Researcher: What is the target, and where is its site?

Modeller: It is isomaltosyltransferase (ctsY) from Sporosarcina globispora, possibly just one domain of it. The site consists mostly of loops, with a few strand residues.

Researcher: The target sequence is: VEYEAEFGVQSGVSTNTNHAGYTGTGFVDGFETLGDNVAFDVSVKAAGTYTMKVRYSSGAGNGSRAIYVNNTKVTDLALPQTTSWDTWGTATFSVSLSTGLNTVKVSYDGTSSLGINFDNIAIV

The starting binder, an antibody Fv, is: VH: QVQLQESGPGLVKPSETLSLTCTVSGFSISSYYVHWVRQAPGKGLEWLGVIWSSGRTDYNTPFTSRLTISVDTSKNQFSLKLSSVTAADTAVYYCAREWRGYSYGPFDYWGQGTLVTVSS VL: EIVLTQSPDFQSVTPKEKVTITCRASQSIGSNIHWYQQKPDQSPKLLIKKASQSISGIPSRFSGSGSGTDFTLTINSLEAEDAATYYCHQSYSWPLTFGQGTKLEIK

Computed backbone of the complex, before any changes:
């Protein structure tokens, strides 16, 4: 299941459409201030370990973003440099989710680096 | 000390090709996008286009058939060519650097601009 | 494409007064508006990014506000050096567009 960044709950960030190759109706940029984030309501039928994929662009270098599940930080996800700001990569990690609703955030916090363009997440 | 400097002929004849160069220093051209913007005398700013690090270009709609933007990374230079010019292409031409970490974000550094007059 | 309409086109103002300039977008663009100052015979200079975010080196008398379609640049106590033309710029969608400009002149 894919969750488009532009349909998440945005805090301190904004949706843009001025690059090609995003999914849905846009992507999110503007991660500059601590606490800037996009939050998603992710519902799963069974508790367990899921694969989370983050589609992003990071043309200035190797970036990172903090991932929170239900207000608990679960990782600092590496976002390796993409060839350019107009190419997209996918970063993948395992995430534990509870039965039913989980709040998942992609956040710029004190361990995060660089600006990135954030397109979507997928939970599989 | 980020710097951008436009250069090229100040006078171009109608129907010919306008050719400009933007030479940059103080930043890595693989990590920033440089855009071209022009301003007709007494008029506002008009975005022309950009070349991305991949070599792909985006041009403003009125210019898609006439505009070529390119980059020579070994020379730290961006180039603009505008074919089939008319008097309406008379303007000050700027190159401008996009704020790092955004796509199409604000332009934090601008060149000084170069006036190109299209006249017989 | 997104049309940005500035108001007023021209304003003659007295030093120390508060000046407001508006920019209206033809569709919602969130906070994806930026403001530039251009003095005669000079290049544009970035004043405000993302509707309201300050830029290092820009006097604090310059501020921005708004979201969606309606945006305002405010000069809280005008200085003589602020005589210039001001432009808004949207970065939300291709192609990038600018407002038509607002010229401020000092009485």
């Amino acid at each position: 299941v894919e969750y488009e960044a532009e349909f998440g709950v945005q805090s301190g960030v904004s949706t843009n459409t001025n690059h090609a190759g995003y999914t849905g109706t846009g992507f999110v940029d503007g991660f500059e201030t601590l606490g800037d984030n996009v939050a998603f309501d992710v519902s799963v039928k069974a508790a367990g370990t899921y694969t989370m994929k983050v589609r992003y662009s990071s043309g200035a270098g190797n970036g990172s973003r903090a991932i929170y599940v239900n207000n608990t930080k679960v990782t600092d996800l590496a976002l390796p440099q993409t060839t350019s700001w107009d190419t997209w990569g996918t970063a993948t990690f395992s995430v534990s989710l509870s039965t039913g609703l989980n709040t998942v955030k992609v956040s710029y916090d004190g361990t995060s680096s660089l600006g990135i363009n954030f397109d979507n997440i997928a939970i599989v | 000390q980020v710097q951008l400097q436009e250069s090229g002929p100040g006078l171009v004849k109608p129907s010919e090709t306008l050719s400009l160069t933007c030479t940059v220093s103080g930043f890595s051209i693989s990590s920033y996008y440089v855009h071209w913007v022009r301003q007709a005398p007494g008029k506002g700013l008009e975005w022309l286009g950009v070349i991305w690090s991949s070599g792909r270009t985006d041009y403003n709609t009125p210019f898609t058939s006439r505009l070529t933007i390119s980059v020579d990374t070994s020379k730290n230079q961006f180039s603009l060519k505008l074919s089939s010019v008319t008097a309406a292409d008379t303007a000050v031409y700027y190159c401008a650097r996009e704020w790092r970490g955004y796509s199409y974000g604000p332009f934090d550094y601008w060149g000084q601009g170069t006036l190109v007059t299209v006249s017989s | 494409e997104i049309v940005l309409t500035q108001s007023p086109d021209f304003q003659s103002v007295t030093p120390k007064e508060k000046v407001t300039i508006t920019c209206r977008a033809s569709q919602s663009i969130g906070s994806n508006i930026h403001w530039y100052q251009q003095k005669p015979d000079q290049s544009p200079k970035l004043l405000i990014k993302k509707a309201s975010q300050s830029i290092s080196g820009i006097p604090s008398r310059f501020s921005g506000s708004g979201s969606g379609t309606d945006f305002t640049l405010t000069i809280n106590s005008l200085e003589a050096e602020d005589a210039a033309t001001y432009y808004c710029h949207q970065s939300y969608s291709w192609p990038l567009t600018f407002g038509q400009g607002t010229k401020l002149e000092i009485k």

Modeller: All structures and outcomes here are computed predictions about the interface, not measurements. Binder residues carry HC for heavy chain or LC for light chain, numbered sequentially along each; unmarked residues are the target's.

Researcher: The starting design has no reliable pose, so its contacts are unknown. Does HC R97K with LC K50R sacrifice predicted binding strength?

Modeller: No, the prediction stays equally poor. Both swaps keep a positive charge, and no dependable pose emerges. The start remains the working design.

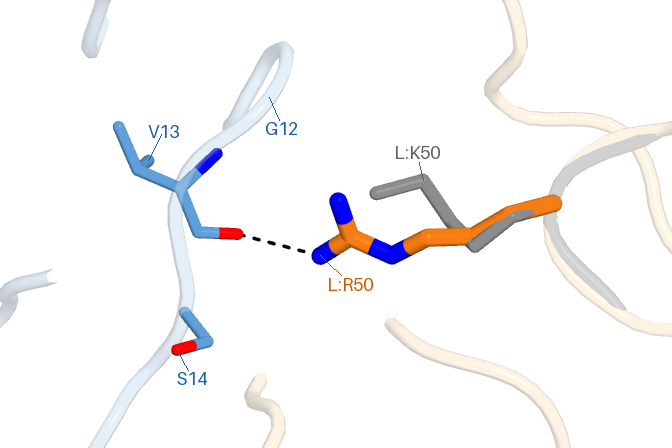
LC K50R near target Gly12, Val13 and Ser14, with the old binder laid onto the new pose, the old side chain gray, the new orange and target residues blue. In every panel, a dashed line is a polar contact in that particular model; the text goes by what most predictions agree on, which may be fewer bonds.

Researcher: Does HC R100Y, in CDR-H3, make a better or worse predicted binder?

Modeller: A far better one, which becomes the working design. HC Tyr100 rests against Glu32, Tyr108 and Leu114, hydrogen-bonding to Tyr108 and the Leu114 backbone. This patch apparently suits a rigid ring with a polar tip better than a flexible, charged arginine.

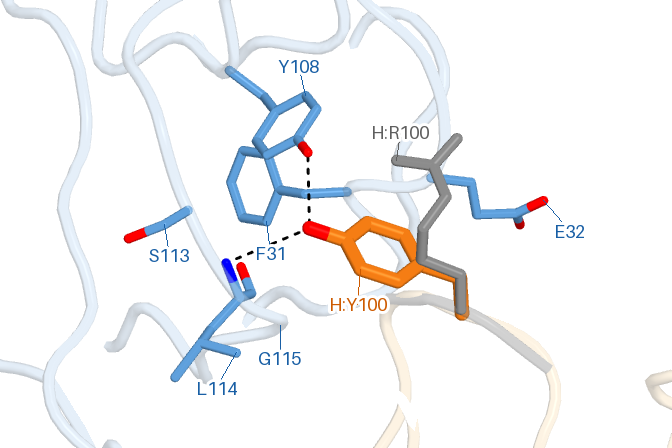
HC R100Y near target Glu32, Tyr108 and Leu114, with the old binder overlaid on the new pose.

Researcher: In CDR-H1, HC Ser31 grazes Leu114 and HC Tyr33 lies against Ala60. LC Asn32 in CDR-L1 hydrogen-bonds to Asn16, and LC Lys50 in CDR-L2 brushes Ser14, Asn16 and Asp29. Which way does predicted affinity move with HC S31Y, HC Y33M, LC N32H and LC K50Y?

Modeller: Sharply downward, leaving no trustworthy pose. New rings may crowd the interface, or the lost tyrosine may matter; the changes cannot be separated.

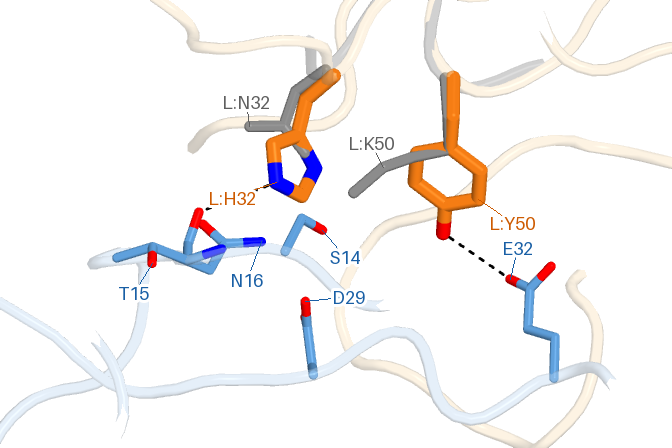
LC N32H and LC K50Y near target Ser14, Asn16 and Asp29, with the old binder overlaid on the new pose.

Researcher: LC Lys50 makes only glancing contact, while LC Gln53 in CDR-L2 and LC Ser93 in CDR-L3 make none that lasts. Is combining LC K50R, Q53K and S93K deleterious to predicted binding?

Modeller: Yes, it is predicted to be deleterious. LC Arg50 gains a hydrogen bond to Ser14 and a salt bridge with Asp29, and LC Lys53 skims Ser14, but LC Tyr92 stops packing against Thr17. The contacts do not clearly explain the decline.

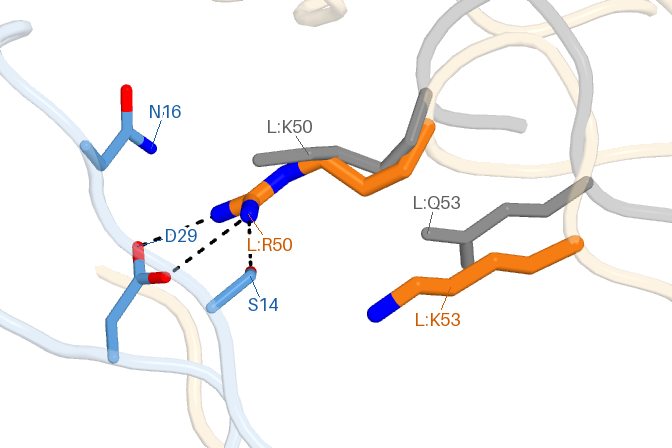
LC K50R and LC Q53K beside target Ser14, Asn16 and Asp29.

Researcher: HC Tyr100 sits against Glu32, Tyr108 and Leu114, while LC Ser93 is unengaged. Is HC Y100R with LC S93K enhancing, neutral or detrimental for modelled affinity?

Modeller: Strongly detrimental, and the pose becomes uncertain again. The previous mutant holds a pose with LC S93K, so losing the tyrosine is the likely cause.

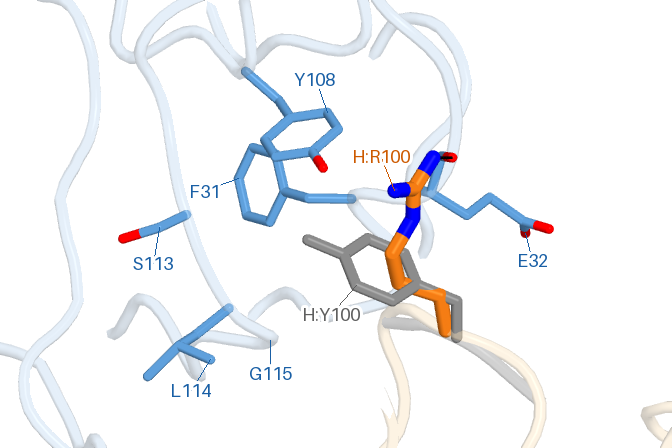
HC Y100R beside target Glu32, Tyr108 and Leu114.

Researcher: HC Ser103 in CDR-H3 hydrogen-bonds to Asn18, His19 and Asn117 and leans on Trp85. For HC S103T, with LC K50R and S93K at those peripheral positions, what is the direction of any predicted change?

Modeller: Downward: predicted binding deteriorates greatly. HC Thr103 keeps only the Trp85 packing and a bond from its backbone to His19, and HC Tyr102 loses its packing against Asp29. LC Arg50 again engages Ser14 and Asp29. Threonine's extra methyl may disturb a tight polar spot, though that change is not isolated.

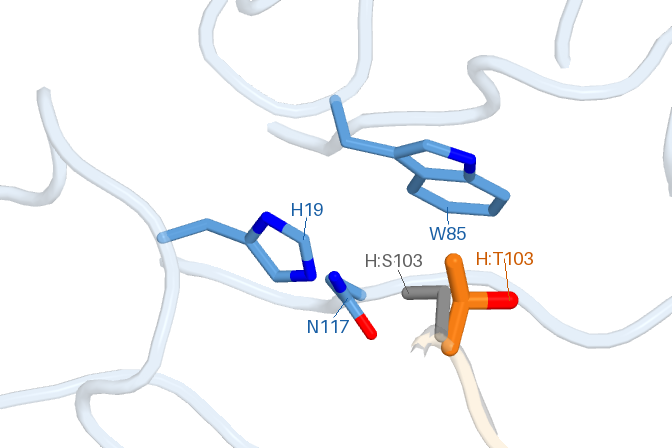
HC S103T beside target His19, Trp85 and Asn117.

Researcher: HC Ser54 in CDR-H2 hydrogen-bonds to Ala60 and Gln81. In CDR-H3, HC Trp99 and HC Tyr102 hydrogen-bond to Glu32, the tyrosine also covering Asp29, Gly30 and Glu32. Does combining HC S54Y, W99N and Y102W sacrifice predicted strength?

Modeller: Yes, a great deal, and no credible pose remains. Resizing these hydrogen-bonding side chains together probably spoils the fit, but none can be blamed alone.

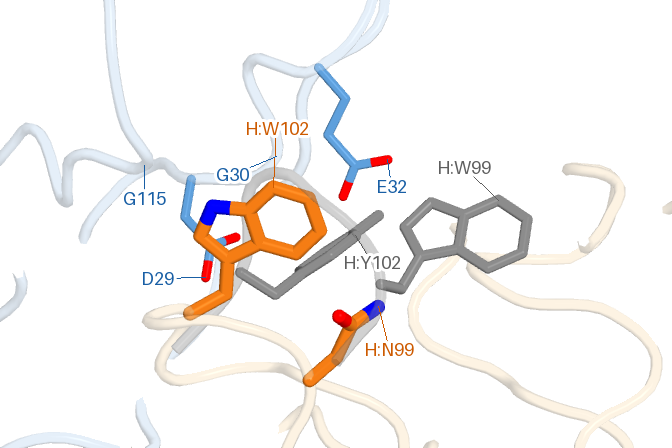
HC Y102W and HC W99N beside target Asp29, Gly30 and Glu32.

Researcher: HC Ser30 in CDR-H1 grazes Leu114, and HC Ser53 in CDR-H2 pairs backbone to backbone with Ala60. Do HC S30T and S53T, with the peripheral LC K50R and S93N, make a better or worse predicted binder?

Modeller: A slightly better one, and all four are carried forward. HC Thr53 adds a hydrogen bond to the Ala60 backbone, and LC Arg50 forms a salt bridge with Asp29. Those gains may just outweigh the lost packing of LC Tyr92 against Thr17.

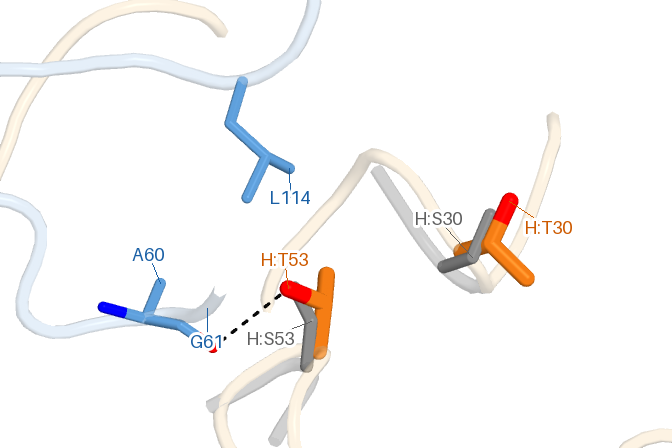
HC S53T and HC S30T beside target Ala60, Gly61 and Leu114.

Researcher: HC Ser31 brushes Leu114, HC Ser103 meets Asn18, His19, Trp85 and Asn117, and LC Asn93 has no stable partner. Where does predicted affinity move with HC S31H, HC S103A and LC N93K?

Modeller: It stays about level, so the working design stands. HC Ala103 loses the Asn18 and Asn117 bonds but keeps its backbone bond to His19 and its Trp85 packing, while LC Asn32 settles against Asn18. Small size may matter more here than the hydroxyl.

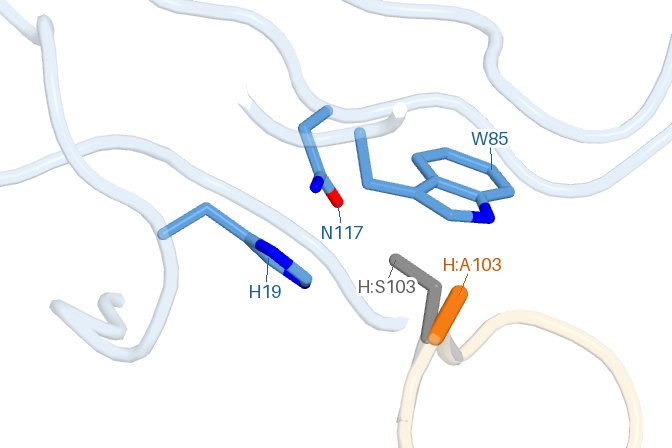
HC S103A beside target His19, Trp85 and Asn117.

Researcher: Neither HC Gly105 in CDR-H3 nor LC Asn93 consistently touches the target. Is HC G105A with LC N93K deleterious to predicted binding?

Modeller: Yes, severely, with no reliable pose. Since LC N93K is tolerated in the previous mutant, I suspect the loop needs glycine's small size or backbone freedom.

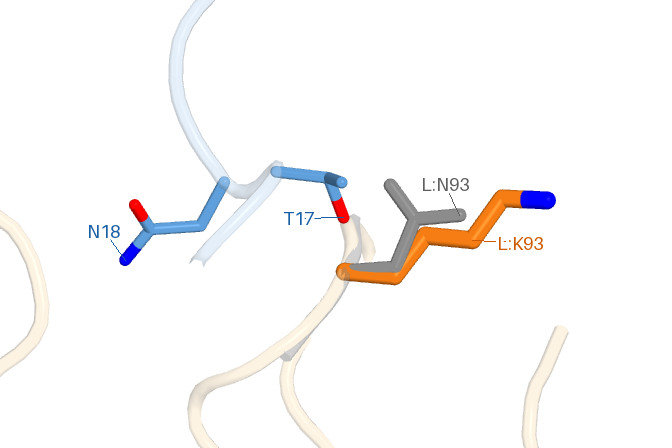
LC N93K near target Thr17 and Asn18, with the old binder overlaid on the new pose.

Researcher: HC Thr53 bonds to Ala60, HC Tyr100 lies against Glu32, Tyr108 and Leu114, and neighbouring HC Gly101 pairs backbones with Gly30. How would you classify HC T53I, Y100M and G101S together for modelled affinity?

Modeller: Detrimental. HC Ile53 packs against Ala60 and HC Ser101 adds hydrogen bonds to Phe31 and Glu32, but HC Met100 only skims Tyr108 and Gly115. HC Tyr102 also lets go of Glu32, and CDR-H2 loses hydrogen bonds to Ala60. The new contacts seemingly cannot replace these.

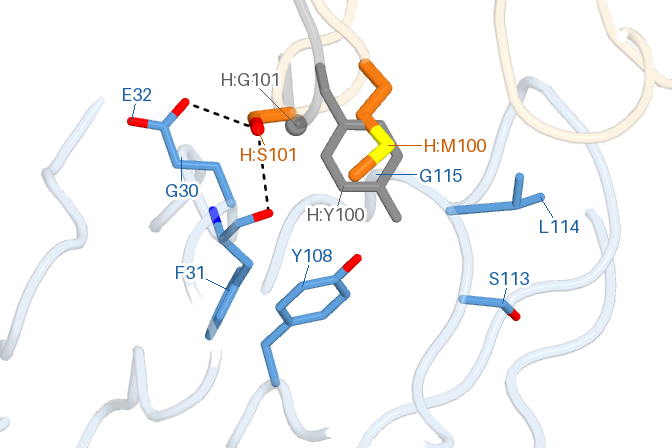
HC G101S and HC Y100M beside target Gly30, Glu32, Tyr108 and Leu114.

Researcher: Consider HC V34M in CDR-H1, HC E98Q in CDR-H3, LC I33L in CDR-L1, and LC N93S and W94R in CDR-L3. None of the old residues holds a target contact. Which way does predicted binding go?

Modeller: Upward, and this becomes the working design. The new residues make no lasting contact either. Elsewhere, HC Tyr33 packs against Trp85, HC Ser103 against His19, and the LC Tyr92 backbone bonds to Asn18. HC Ser103 loses its Asn117 bond and its backbone bond to His19, and LC Arg50 its salt bridge. The benefit may be indirect, through loop shape or charge.

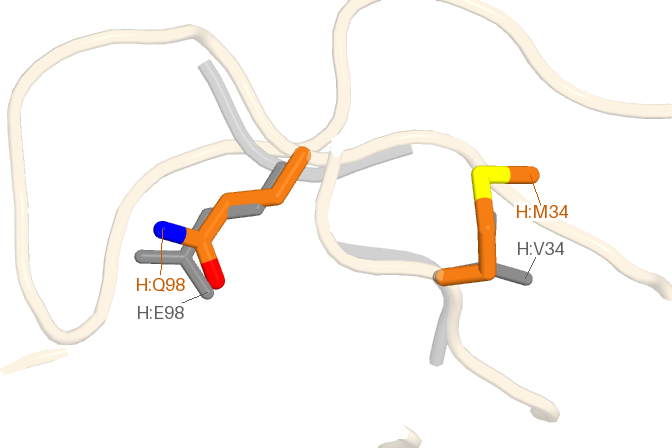
HC V34M and HC E98Q, with no target residue close enough to draw.

Researcher: HC Ser103 now hydrogen-bonds to His19 and nestles against His19 and Trp85. Does HC S103I sacrifice predicted binding strength?

Modeller: Yes, heavily, and the pose is no longer dependable. Given the alanine and threonine mutants, this lone change suggests there is little room for a branched side chain.

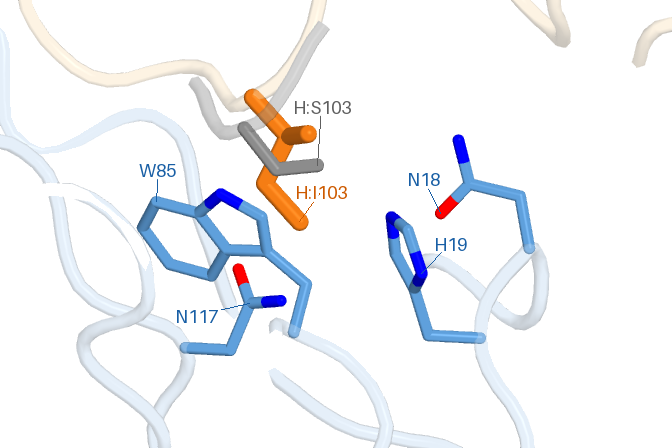
HC S103I beside target Asn18, His19, Trp85 and Asn117.

Researcher: HC Arg56 in CDR-H2 hydrogen-bonds to the Gly59 backbone, and LC Asn32 to Asn16. Is the predicted binder better or worse with HC R56Q and LC N32D?

Modeller: Better, and both enter the working design. HC Gln56 hydrogen-bonds to Gln81 instead, while LC Asp32 keeps the Asn16 bond. A neutral amide, able to donate and accept hydrogen bonds, may suit Gln81, though the pair shares the credit.

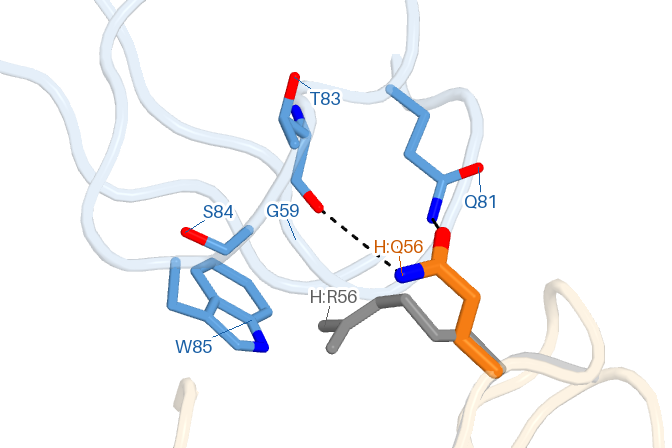
HC R56Q beside target Gly59, Gln81 and Ser84.

Researcher: HC Ser54 bonds to Ala60 and Gln81, while HC Met34 and LC Ser93 lack steady partners. Which way does predicted affinity move with HC M34V, HC S54T and LC S93R?

Modeller: Slightly downward. HC Thr54 keeps the Gln81 bond and packs there, but loses backbone pairing with Ala60, perhaps because branching shifts the loop. LC Arg93 merely grazes Asn18. HC Tyr33 also loses its Trp85 packing, and LC Tyr92 its bond to the Thr17 backbone.

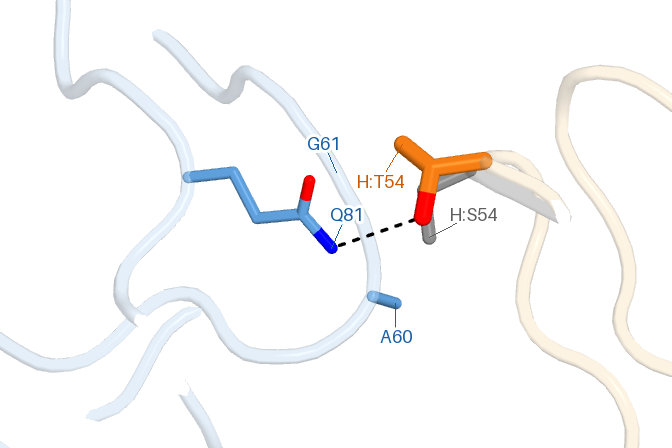
HC S54T beside target Ala60, Gly61 and Gln81.

Researcher: HC Met34 has no regular contact, and LC Asp32 bonds to Asn16. Is reverting both, with HC M34V and LC D32N, deleterious to predicted binding?

Modeller: No, it is predicted to be advantageous, and both are kept. LC Asn32 retains the Asn16 bond, and the LC Ser91 backbone gains one to Asn18. A neutral residue may sit better near this acidic site, which hints that HC Gln56 drives the earlier gain.

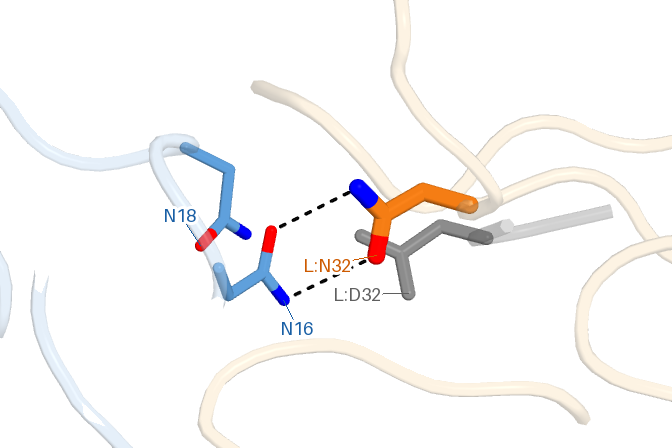
LC D32N beside target Asn16 and Asn18.

Researcher: HC Gln56 bonds to Gln81, while HC Gln98 has no persistent contact. Is HC Q56R with HC Q98H enhancing, neutral or detrimental for modelled affinity?

Modeller: Very detrimental. HC Arg56 returns to the Gly59 backbone and lies against Ser84. HC Ser103 gains a bond to Asn18, but LC Tyr92 loses its own, along with its Thr17 packing. Histidine may unsettle the neighbouring loops, compounding the loss at Gln81.

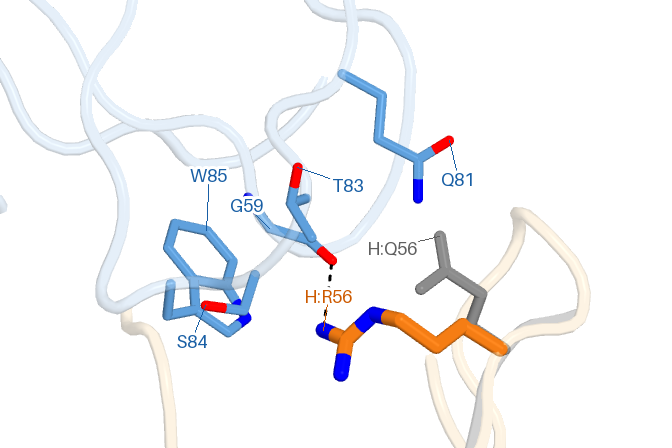
HC Q56R beside target Gly59, Gln81 and Ser84.

Researcher: HC Gln56 bonds to Gln81, LC Asn32 to Asn16, and LC Ser93 is unengaged. For HC Q56R with LC N32D and S93K, in which direction does predicted binding change?

Modeller: Downward, slightly. HC Arg56 again bonds to Gly59, LC Asp32 holds Asn16, and LC Arg50 gains a bond to Ser14. LC Ser91 loses its Asn18 bond and LC Arg94 a salt bridge with Asp86, which may explain the dip. The milder decline also casts suspicion on HC Q98H in the previous mutant.

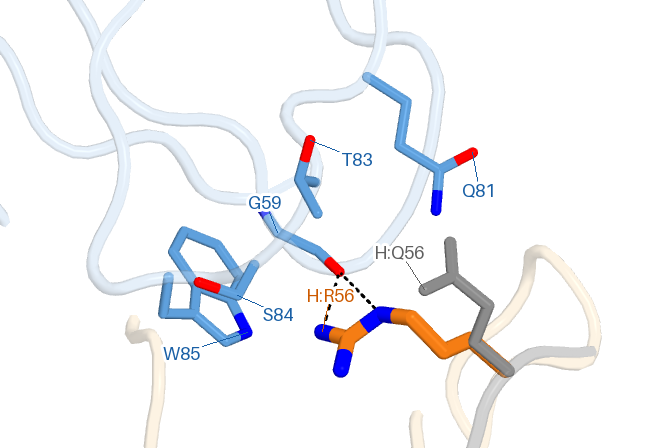
HC Q56R beside target Gly59, Gln81, Thr83 and Trp85.

Researcher: Which design comes out best overall?

Modeller: The working design reached with HC M34V and LC D32N, predicted to bind far better than the start and with a confident interface. It differs from the start by HC S30T, S53T, R56Q, E98Q and R100Y, and LC I33L, K50R and W94R.

Its sequence is: VH: QVQLQESGPGLVKPSETLSLTCTVSGFSITSYYVHWVRQAPGKGLEWLGVIWTSGQTDYNTPFTSRLTISVDTSKNQFSLKLSSVTAADTAVYYCARQWYGYSYGPFDYWGQGTLVTVSS VL: EIVLTQSPDFQSVTPKEKVTITCRASQSIGSNLHWYQQKPDQSPKLLIKRASQSISGIPSRFSGSGSGTDFTLTINSLEAEDAATYYCHQSYSRPLTFGQGTKLEIK

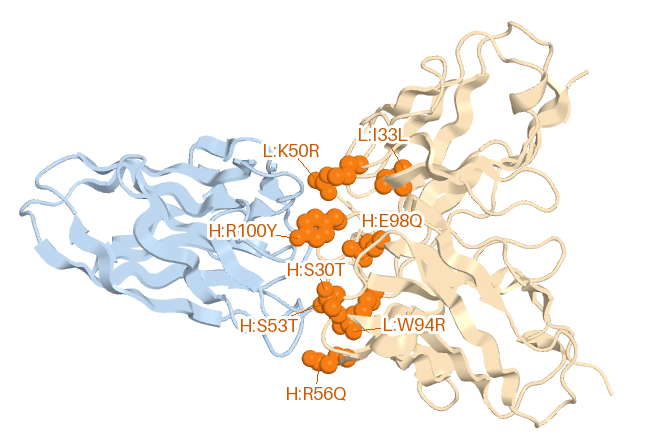
The whole final complex, with the target pale blue, the binder pale orange and side chains that differ from the start as orange spheres.

Researcher: What does this target want from a binder?

Modeller: The predictions favor an aromatic CDR-H3, most clearly HC Tyr100 against Glu32, Tyr108 and Leu114. Glu32 also takes hydrogen bonds from HC Trp99 and HC Tyr102 and a salt bridge from framework LC Lys49. Small residues are favored at HC position 103, beside His19 and Trp85, and probably glycine at HC position 105.

Around Ala60, they favor packing from HC Tyr33 and HC Trp52 and hydrogen bonds from compact HC Thr53 and HC Ser54, with neutral HC Gln56 reaching Gln81. LC Asn32, LC Ser91 and LC Tyr92 hydrogen-bond along Asn16 to Asn18, while LC Arg94 pairs with Asp86.

They disfavor arginine at HC position 100 and branching at HC position 103. Less certainly, they disfavor methionine at HC position 100, histidine at HC position 98, and adding positive charge at LC position 93 in the hope of new contacts.